Nanobody variants against a bacterial DjlA N-terminal domain protein

Target sequence: MLDVLDREDRLQLMRFVCSFAWADLEVSDNERDFIVKMVDRLELDDSERAQVAEWLEVPPRADEVDPTDIPREHRELFLDAARAMILSDGDIDEVEAENLILFDQLLR

Starting nanobody sequence: QLQLVESGGGLVQAGGSLRLSCTASGSADGMGWFRQGPGKEREFVAYISVTTGFTYYADSVKGRFTISRDNAKNTLYLQMNSLKSEDTAVYYCAAVTELGGVKMVWGKGTRVTVSS

A model of the two together, with the target as the first chain:
């Protein structure tokens, strides 16, 4: 499933996921764990891993995460990653819920 | 209203296997399993996407547990192999639904006891 993403798409996925994690202005331990596991699963290189580590400390800028830039063939997978991260936390933040609805509607 | 009903819990010896089921009464976008052991907080176990089949596992169960779904039966499964006493818990089915806003829906749970 994730192996359909090329290297640029994989980094874009992690930018998207990190932006979701920051929805309530902090990244929970469960969300951080999800992100770290995804970095390994996507086999990111050292420079890409450093970029994700930076996003875990300073959120991607909101104006740099444009959902229409997501390749159409990968949009459902990006939404699934966000859903998995949110569900894995076991408690849905209202801002995360609103963002998920907004992105699902925009990416249809 | 989406309702989730778990089944398949029981008593099993360490090293054994057990399969849990969760039947959903309606649509969900993603489903998963949580568990709560004695004196512990509820913790995530596994997730599966209803649409793409994307899966994600907690480290403690990866390689031993397998989440799957039968779309025709609207049923979520958790195959638990190589069970350990630490796996003793009440297991909860959970779903994310986007009808009327994003919501977490929980089942009532099914008890798994792993004897040593």
């Amino acid at each position: 499933m994730l192996d359909v993403l090329d290297r640029e798409d994989r980094l874009q996925l992690m930018r998207f996921v990190c932006s979701f994690a920051w929805a309530d202005l902090e990244v929970s331990d469960n969300e951080r764990d999800f992100i770290v596991k995804m970095v390994d699963r996507l086999e990111l290189d050292d420079s890409e891993r450093a970029q994700v580590a930076e996003w875990l400390e300073v959120p991607p800028r909101a104006d740099e995460v444009d959902p229409t830039d997501i390749p159409r063939e990968h949009r459902e997978l990006f939404l699934d990653a966000a859903r998995a991260m949110i569900l894995s936390d076991g408690d849905i933040d209202e801002v995360e819920a609103e963002n998920l609805i907004l992105f699902d509607q925009l990416l249809r | 209203q989406l309702q989730l009903v778990e089944s398949g819990g029981g008593l099993v010896q360490a090293g054994g296997s057990l399969r849990l089921s969760c039947t959903a009464s309606g649509s969900a976008d993603g489903m998963g399993w949580f568990r709560q052991g004695p004196g512990k907080e509820r913790e995530f176990v596994a997730y599966i996407s209803v649409t793409t089949g994307f899966t994600y596992y907690a480290d403690s169960v990866k390689g031993r547990f397998t989440i799957s779904r039968d779309n025709a039966k609207n049923t979520l499964y958790l195959q638990m192999n190589s069970l350990k006493s630490e796996d003793t818990a009440v297991y909860y089915c959970a779903a994310v639904t986007e009808l009327g806003g994003v919501k977490m829906v929980w089942g009532k749970g099914t008890r798994v006891t792993v004897s040593s």

The target is a bacterial co-chaperone DjlA N-terminal domain-containing protein. Its mostly helical site combines nonpolar residues, including Leu2, Met38, Leu77, Leu87 and Ile92, with charged ones, including Lys37, Arg41, Glu76, Asp80 and Arg83. Both chains are numbered sequentially, with no antibody scheme.

All complexes here are computer models, and all outcomes are predicted from them rather than measured. Each candidate makes swaps in the binder and is compared with the baseline, the best design so far.

1. Q: How does Gly30Ser/Phe54Asp/Gly101Ile compare with the start? A: It underperforms badly in silico and yields no reliable pose. Binder Phe54 normally rests against target Leu2, Met38, Leu77 and Ala84, whereas the two glycines only graze the target. A charge in that nonpolar patch is the likeliest problem, though the swaps are not tested separately.

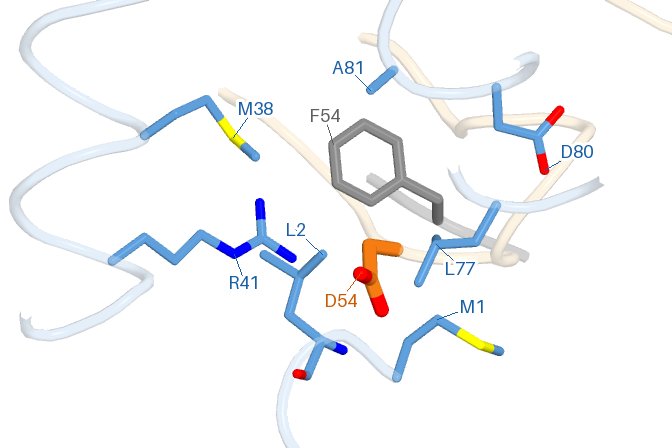
Phe54Asp is overlaid on the earlier pose, with the old side chain gray, the new one orange, and target residues including Leu2, Met38 and Leu77 blue. In every panel, a dashed line is a polar contact in that particular model; the description keeps to bonds found in a majority of the models.

2. Q: What does Tyr47Arg/Phe54Met/Tyr56His do? A: The predicted effect is strongly negative, and the binder cannot be placed with confidence. Besides Phe54, it gives up Tyr47, which lies against target Arg83, Ala84 and Leu87, and Tyr56, which meets target Phe34, Lys37 and Ser88. Lost aromatic packing and a positive charge near target Arg83 may both contribute.

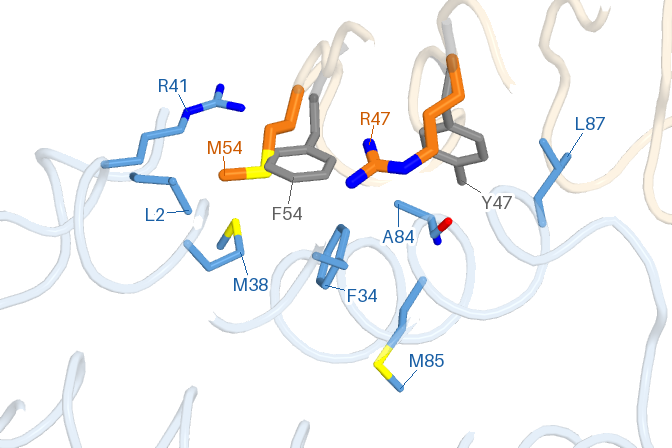
Tyr47Arg and Phe54Met are overlaid on the earlier pose near target Met38, Ala84 and Leu87.

3. Q: How does Val96Leu fare? A: It outperforms the baseline in silico. Binder Val96 touches only target Leu87, while leucine also reaches Arg83, Ile86 and Ile92. The extra carbon probably lets the side chain fill more of this largely nonpolar surface. Leu96 is carried forward.

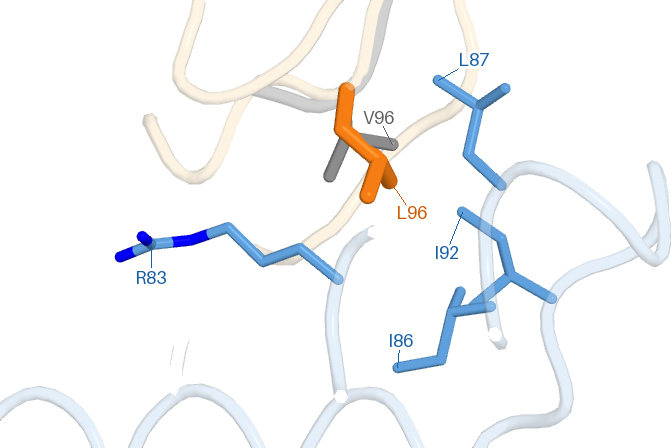
Val96Leu is shown with target Arg83, Ile86, Leu87 and Ile92.

4. Q: What follows from Phe54Tyr/Glu98His? A: The candidate is inferior by the score. Binder Tyr54 gains a hydrogen bond to target Arg41 but gives up Met38 and Leu77. Binder His98 makes no lasting contact, where glutamate forms a salt bridge with target Arg83. Binder Leu96 also loses target Ile92. Either swap could be responsible.

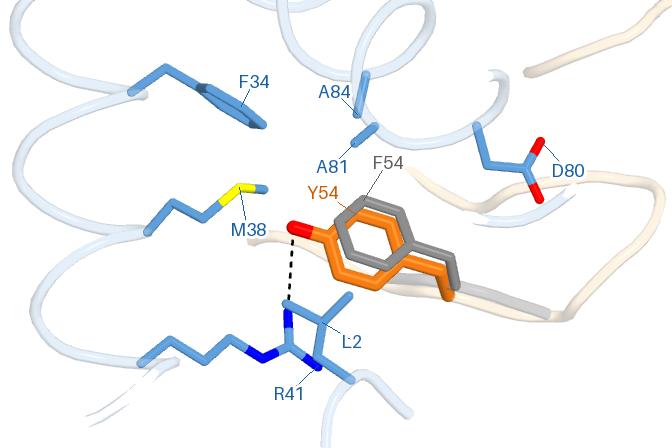
Phe54Tyr is shown with target Leu2, Met38, Arg41 and Ala84.

5. Q: What is the effect of Thr51Ser? A: The predicted effect is about neutral, so the baseline stays. Serine keeps the hydrogen bond and packing with target Glu76, suggesting that threonine's methyl adds little. The salt bridge from binder Glu98 to target Arg83 disappears without evident cost.

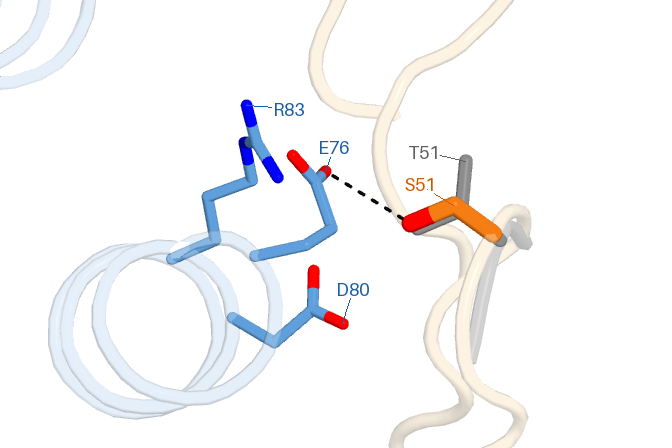
Thr51Ser appears beside target Glu76, Asp80 and Arg83.

6. Q: Where does Phe54Leu/Thr55Ser/Glu98Ala stand? A: It is less likely to bind, by the model. Binder Leu54 reaches only target Met1 and Leu2, and binder Ala98 cannot form the salt bridge. Binder Ser55 retains the backbone hydrogen bond to target Arg41. Neighboring contacts rearrange too, but thinner coverage of the nonpolar patch is a plausible cause.

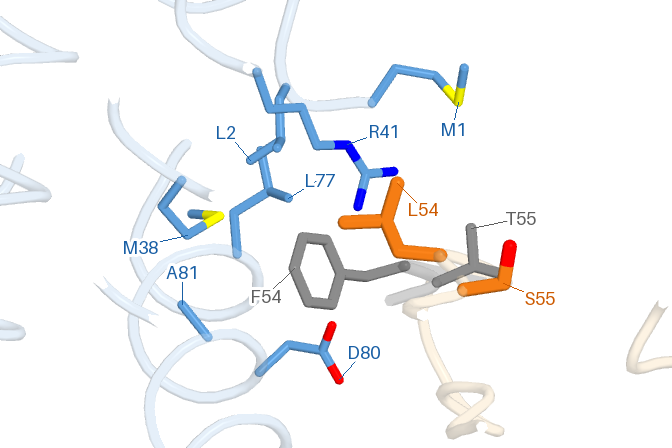
Phe54Leu and Thr55Ser are shown with target Met1, Leu2 and Arg41.

7. Q: How does Thr52His/Phe54Leu compare? A: It is roughly level by the score and is not kept. Binder His52 preserves hydrogen bonding to target Asp80 and picks up Leu77. Binder Leu54 touches target Met1, Leu2, Asp80 and Ala81. Histidine may make up for some of the packing lost with the phenyl ring.

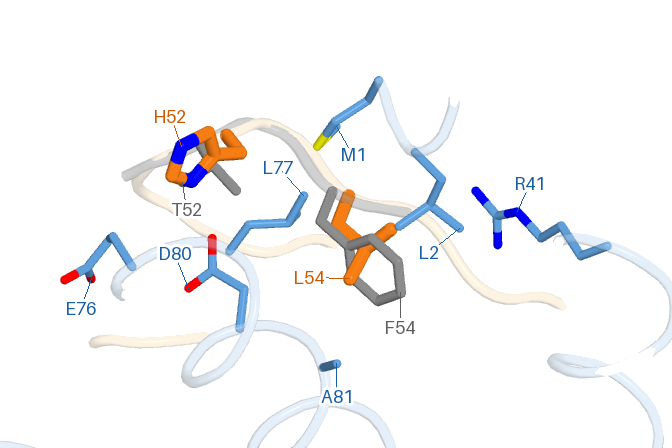
Thr52His and Phe54Leu appear with target Leu2, Glu76, Leu77 and Asp80.

8. Q: What happens with Tyr47Trp/Thr51Tyr/Tyr56Leu? A: It is predicted to destabilize the complex severely, leaving no dependable pose. Larger rings replace binder Tyr47, beside target Arg83, and binder Thr51, which bonds to target Glu76. Position 56 loses the ring that lies against target Phe34. Crowding and lost packing are both possible.

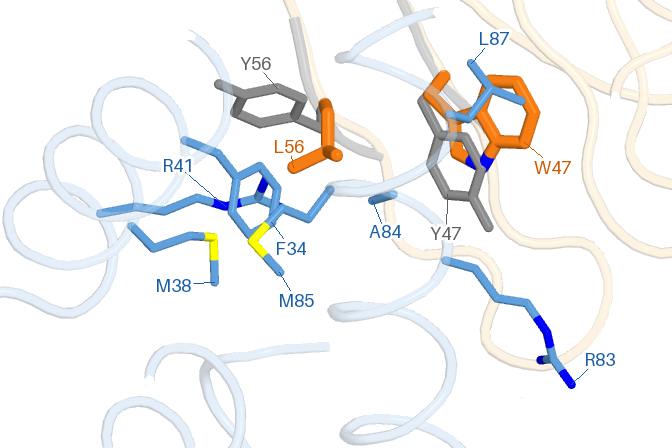
Tyr47Trp and Tyr56Leu are overlaid on the earlier pose near target Phe34, Arg83 and Leu87.

9. Q: What does Asp29Lys/Gly32Leu do? A: It makes the nanobody more likely to bind, by the model. Binder Leu32 settles against target Leu87, which glycine hardly reaches, although binder Phe34, Phe44 and Tyr47 lose that contact. Binder Arg42 gains a hydrogen bond to the backbone of target Gly90. Binder Lys29 still touches target Arg83 but brings like charge near it and Arg108, so its contacts do not explain the gain. Both swaps enter the baseline, with neither credited alone.

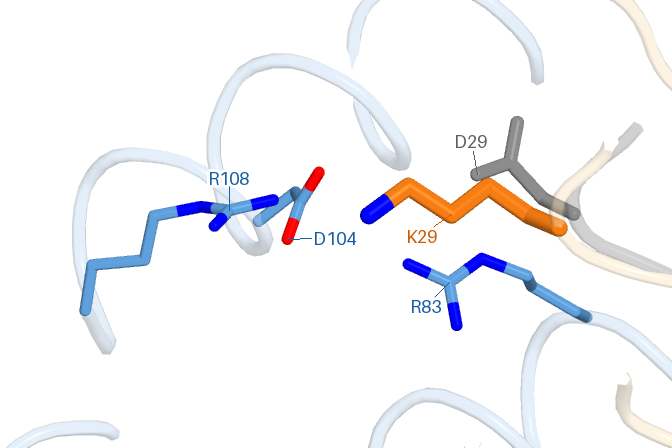
Asp29Lys is shown with target Arg83, Asp104 and Arg108.

10. Q: How does Met31Glu/Ser49Ala/Thr51Ser fare? A: It is far inferior by the score, with no trustworthy pose. In this baseline, binder Ser49 and Thr51 both hydrogen-bond to target Asp80. Alanine removes one hydroxyl, while Thr51Ser is about neutral in candidate 5. Binder Met31 has no steady contact, so glutamate might act indirectly, through loop shape. The contacts do not settle the cause.

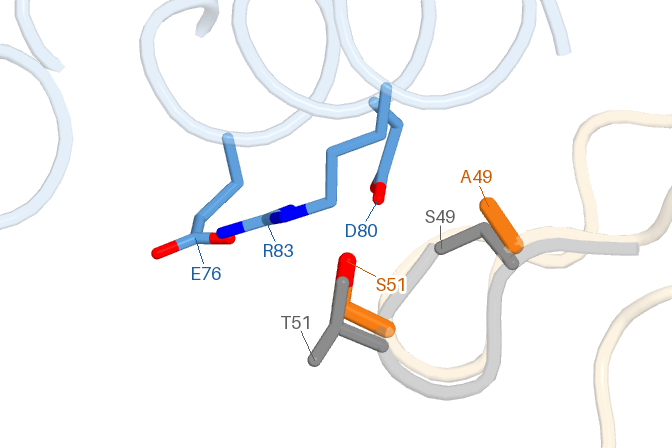
Ser49Ala and Thr51Ser are overlaid on the earlier pose beside target Glu76, Asp80 and Arg83.

11. Q: What follows from Thr52Phe/Thr55Glu? A: The candidate greatly underperforms in silico and has no clear placement. Binder Thr52 fits against target Glu76 and Asp80 and hydrogen-bonds to the latter, which a bulky phenyl group cannot do. Binder Thr55 bonds to target Arg41 through the backbone, making its side chain a less obvious suspect.

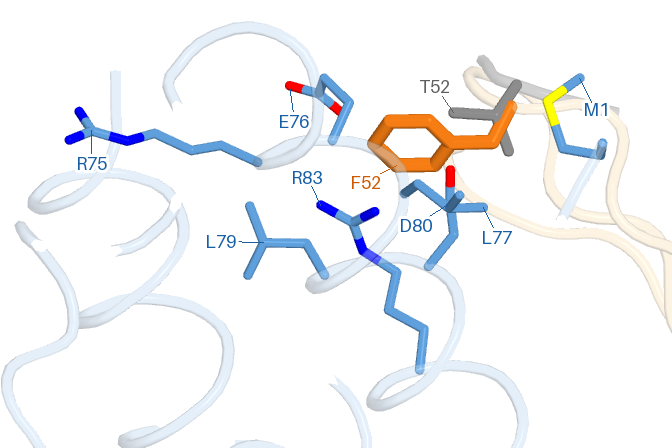
Thr52Phe is overlaid on the earlier pose near target Glu76, Leu77 and Asp80.

12. Q: What is the effect of Thr52Val/Phe54Ser/Leu96Val? A: The predicted effect is sharply negative, and no convincing pose emerges. Binder Val52 lacks a hydroxyl for target Asp80, and binder Ser54 is small and polar for the patch around target Met38 and Leu77. Val96 undoes the swap from candidate 3. All three may contribute.

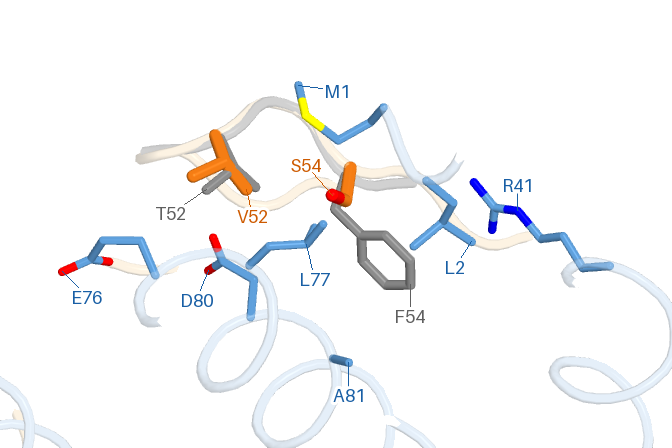
Thr52Val and Phe54Ser are overlaid on the earlier pose near target Leu2, Leu77 and Asp80.

13. Q: Where does Tyr47Phe/Ser49Asp stand? A: By the model, it is much less likely to bind, and its pose is uncertain. Binder position 47, beside target Arg83 and Ala84, keeps its ring but loses its hydroxyl. Position 49 trades a hydrogen-bond donor to target Asp80 for a negative charge, which looks the more disruptive change.

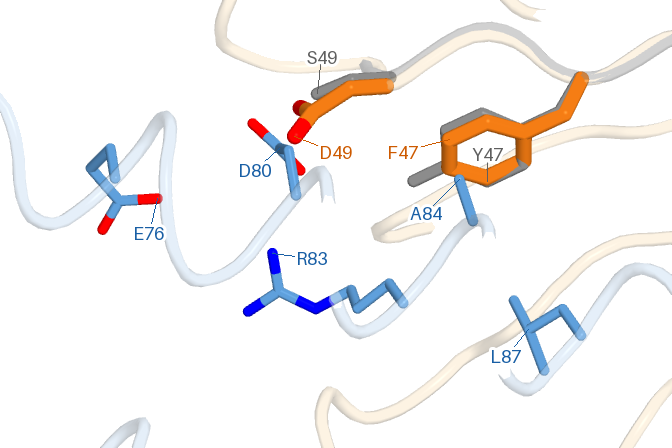
Tyr47Phe and Ser49Asp are overlaid on the earlier pose beside target Asp80, Arg83 and Ala84.

14. Q: What does Ser49Asp do alone? A: It is predicted to destabilize the complex greatly, again without a reliable pose. Repulsion from target Asp80, serine's hydrogen-bond partner, is the likely reason. This swap could account for candidate 13, though that does not show Tyr47Phe to be harmless.

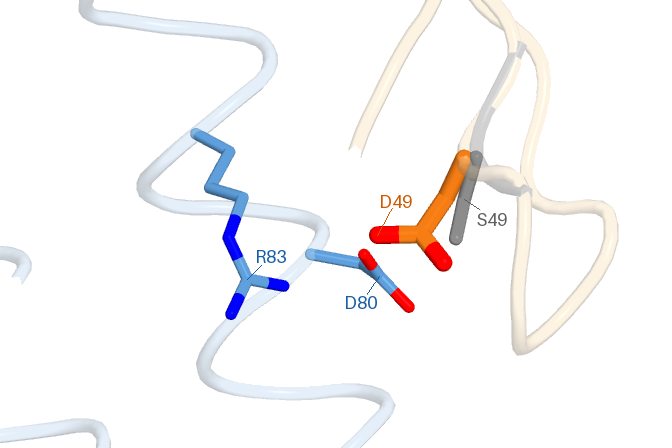
Ser49Asp is overlaid on the earlier pose beside target Asp80 and Arg83.

15. Q: How does Leu32Phe/Val102Ile compare? A: It underperforms by a wide margin in silico. Binder Phe32 still meets target Leu87, and binder Ile102 adds target Leu100 to Ala97 and Ile101. Elsewhere, binder Lys29 gains a salt bridge to target Asp104, but binder Phe34 loses target Ser88 and Asp89, and binder Arg42 loses target Gly90. Extra bulk may push that edge apart, though these mixed changes hardly explain so large a drop.

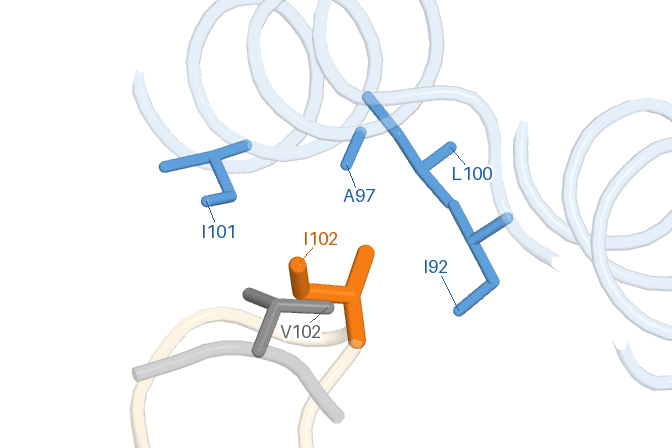
Val102Ile is shown with target Ile92, Ala97, Leu100 and Ile101.

16. Q: What happens with Thr51Asn/Thr52Ala/Val102Leu? A: The candidate is far inferior by the score, and its pose shifts. Binder positions 51 and 52 lose their hydrogen bonds to target Asp80 and all steady contact. Binder Leu102 keeps target Ala97 and trades Ile101 for Ile86, Leu87, Ile92 and Leu100. That packing apparently cannot replace the polar anchor, and may itself help move the binder.

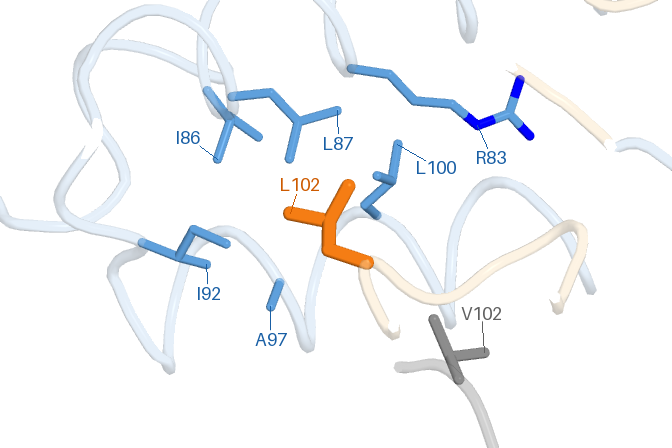
Val102Leu is shown near target Ile86, Leu87 and Ile92, with the old binder overlaid on the new pose.

17. Q: How does Tyr47Trp/Leu96Ser fare? A: The predicted effect is strongly negative, with no credible pose. In the baseline, binder Tyr47 touches target Arg83 and Ala84, and binder Leu96 touches target Arg83 and Leu87. Tryptophan may crowd this helix, consistent with candidate 8, while serine probably leaves nonpolar surface uncovered.

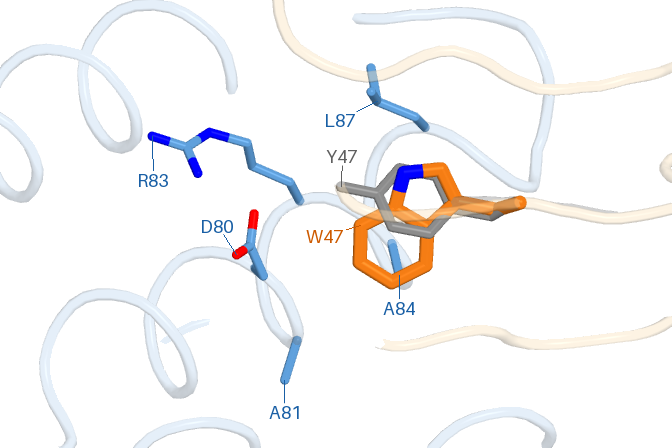
Tyr47Trp is overlaid on the earlier pose near target Arg83, Ala84 and Leu87.

18. Q: What follows from Leu32Gly/Ser49Ala/Met104Ile? A: The combination is predicted to stabilize the complex, and all three swaps are kept. Binder Met104 touches only target Leu87, while isoleucine adds Gly90 and Ile92. Binder Gly32 scarcely reaches target Leu87, but binder Phe34 and Tyr47 regain it. Binder Ala49 stays against target Asp80, although positions 49 and 51 both lose their hydrogen bonds to it. Better packing may outweigh those losses, but no swap is isolated. Alanine's acceptance here casts suspicion on Met31Glu in candidate 10.

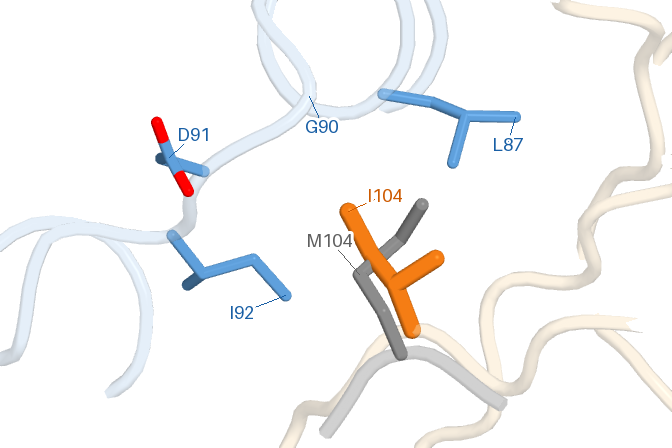
Met104Ile is shown with target Leu87, Gly90, Asp91 and Ile92.

Candidate 18 is the best overall, far superior to the start by the score and with a confidently modeled interface. Position 32 is back to glycine, so the net swaps are Asp29Lys/Ser49Ala/Val96Leu/Met104Ile.

Final sequence: QLQLVESGGGLVQAGGSLRLSCTASGSAKGMGWFRQGPGKEREFVAYIAVTTGFTYYADSVKGRFTISRDNAKNTLYLQMNSLKSEDTAVYYCAALTELGGVKIVWGKGTRVTVSS

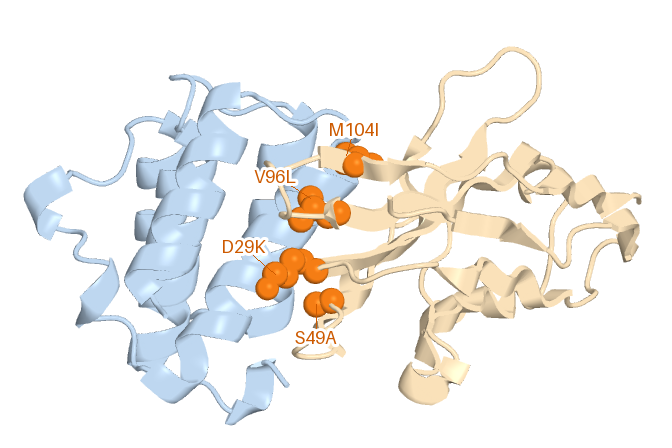
The whole final complex shows the target in pale blue, the binder in pale orange, and side chains that differ from the start as orange spheres.

For this target, the predictions favor an aromatic core of binder Tyr47, Phe54 and Tyr56, with Phe54 covering target Leu2, Met38, Leu77 and Ala84. No candidate that replaces one of these rings comes out ahead, although Leu54 draws level when paired with His52. Aliphatic side chains are favored at binder 96, 102 and 104: leucine against target Arg83, valine by target Ala97 and Ile101, and isoleucine over target Leu87 and Ile92. Only Val96Leu shows its benefit in isolation.

Beside target Asp80, the predictions favor a small, uncharged residue at binder 49, threonine or serine at 51, and a hydrogen-bond donor at 52. The final model also pairs binder Asp59 with target Lys37 and binder Glu98 with target Arg83, though the first is never varied and the second bridge can lapse at little cost.

The clearest thing to avoid is aspartate at binder 49. Combined swaps also argue, less directly, against small polar residues at 54 or 96, nonpolar ones at 52, glutamate at 31, tryptophan at 47, and the pairing of Phe32 with Ile102.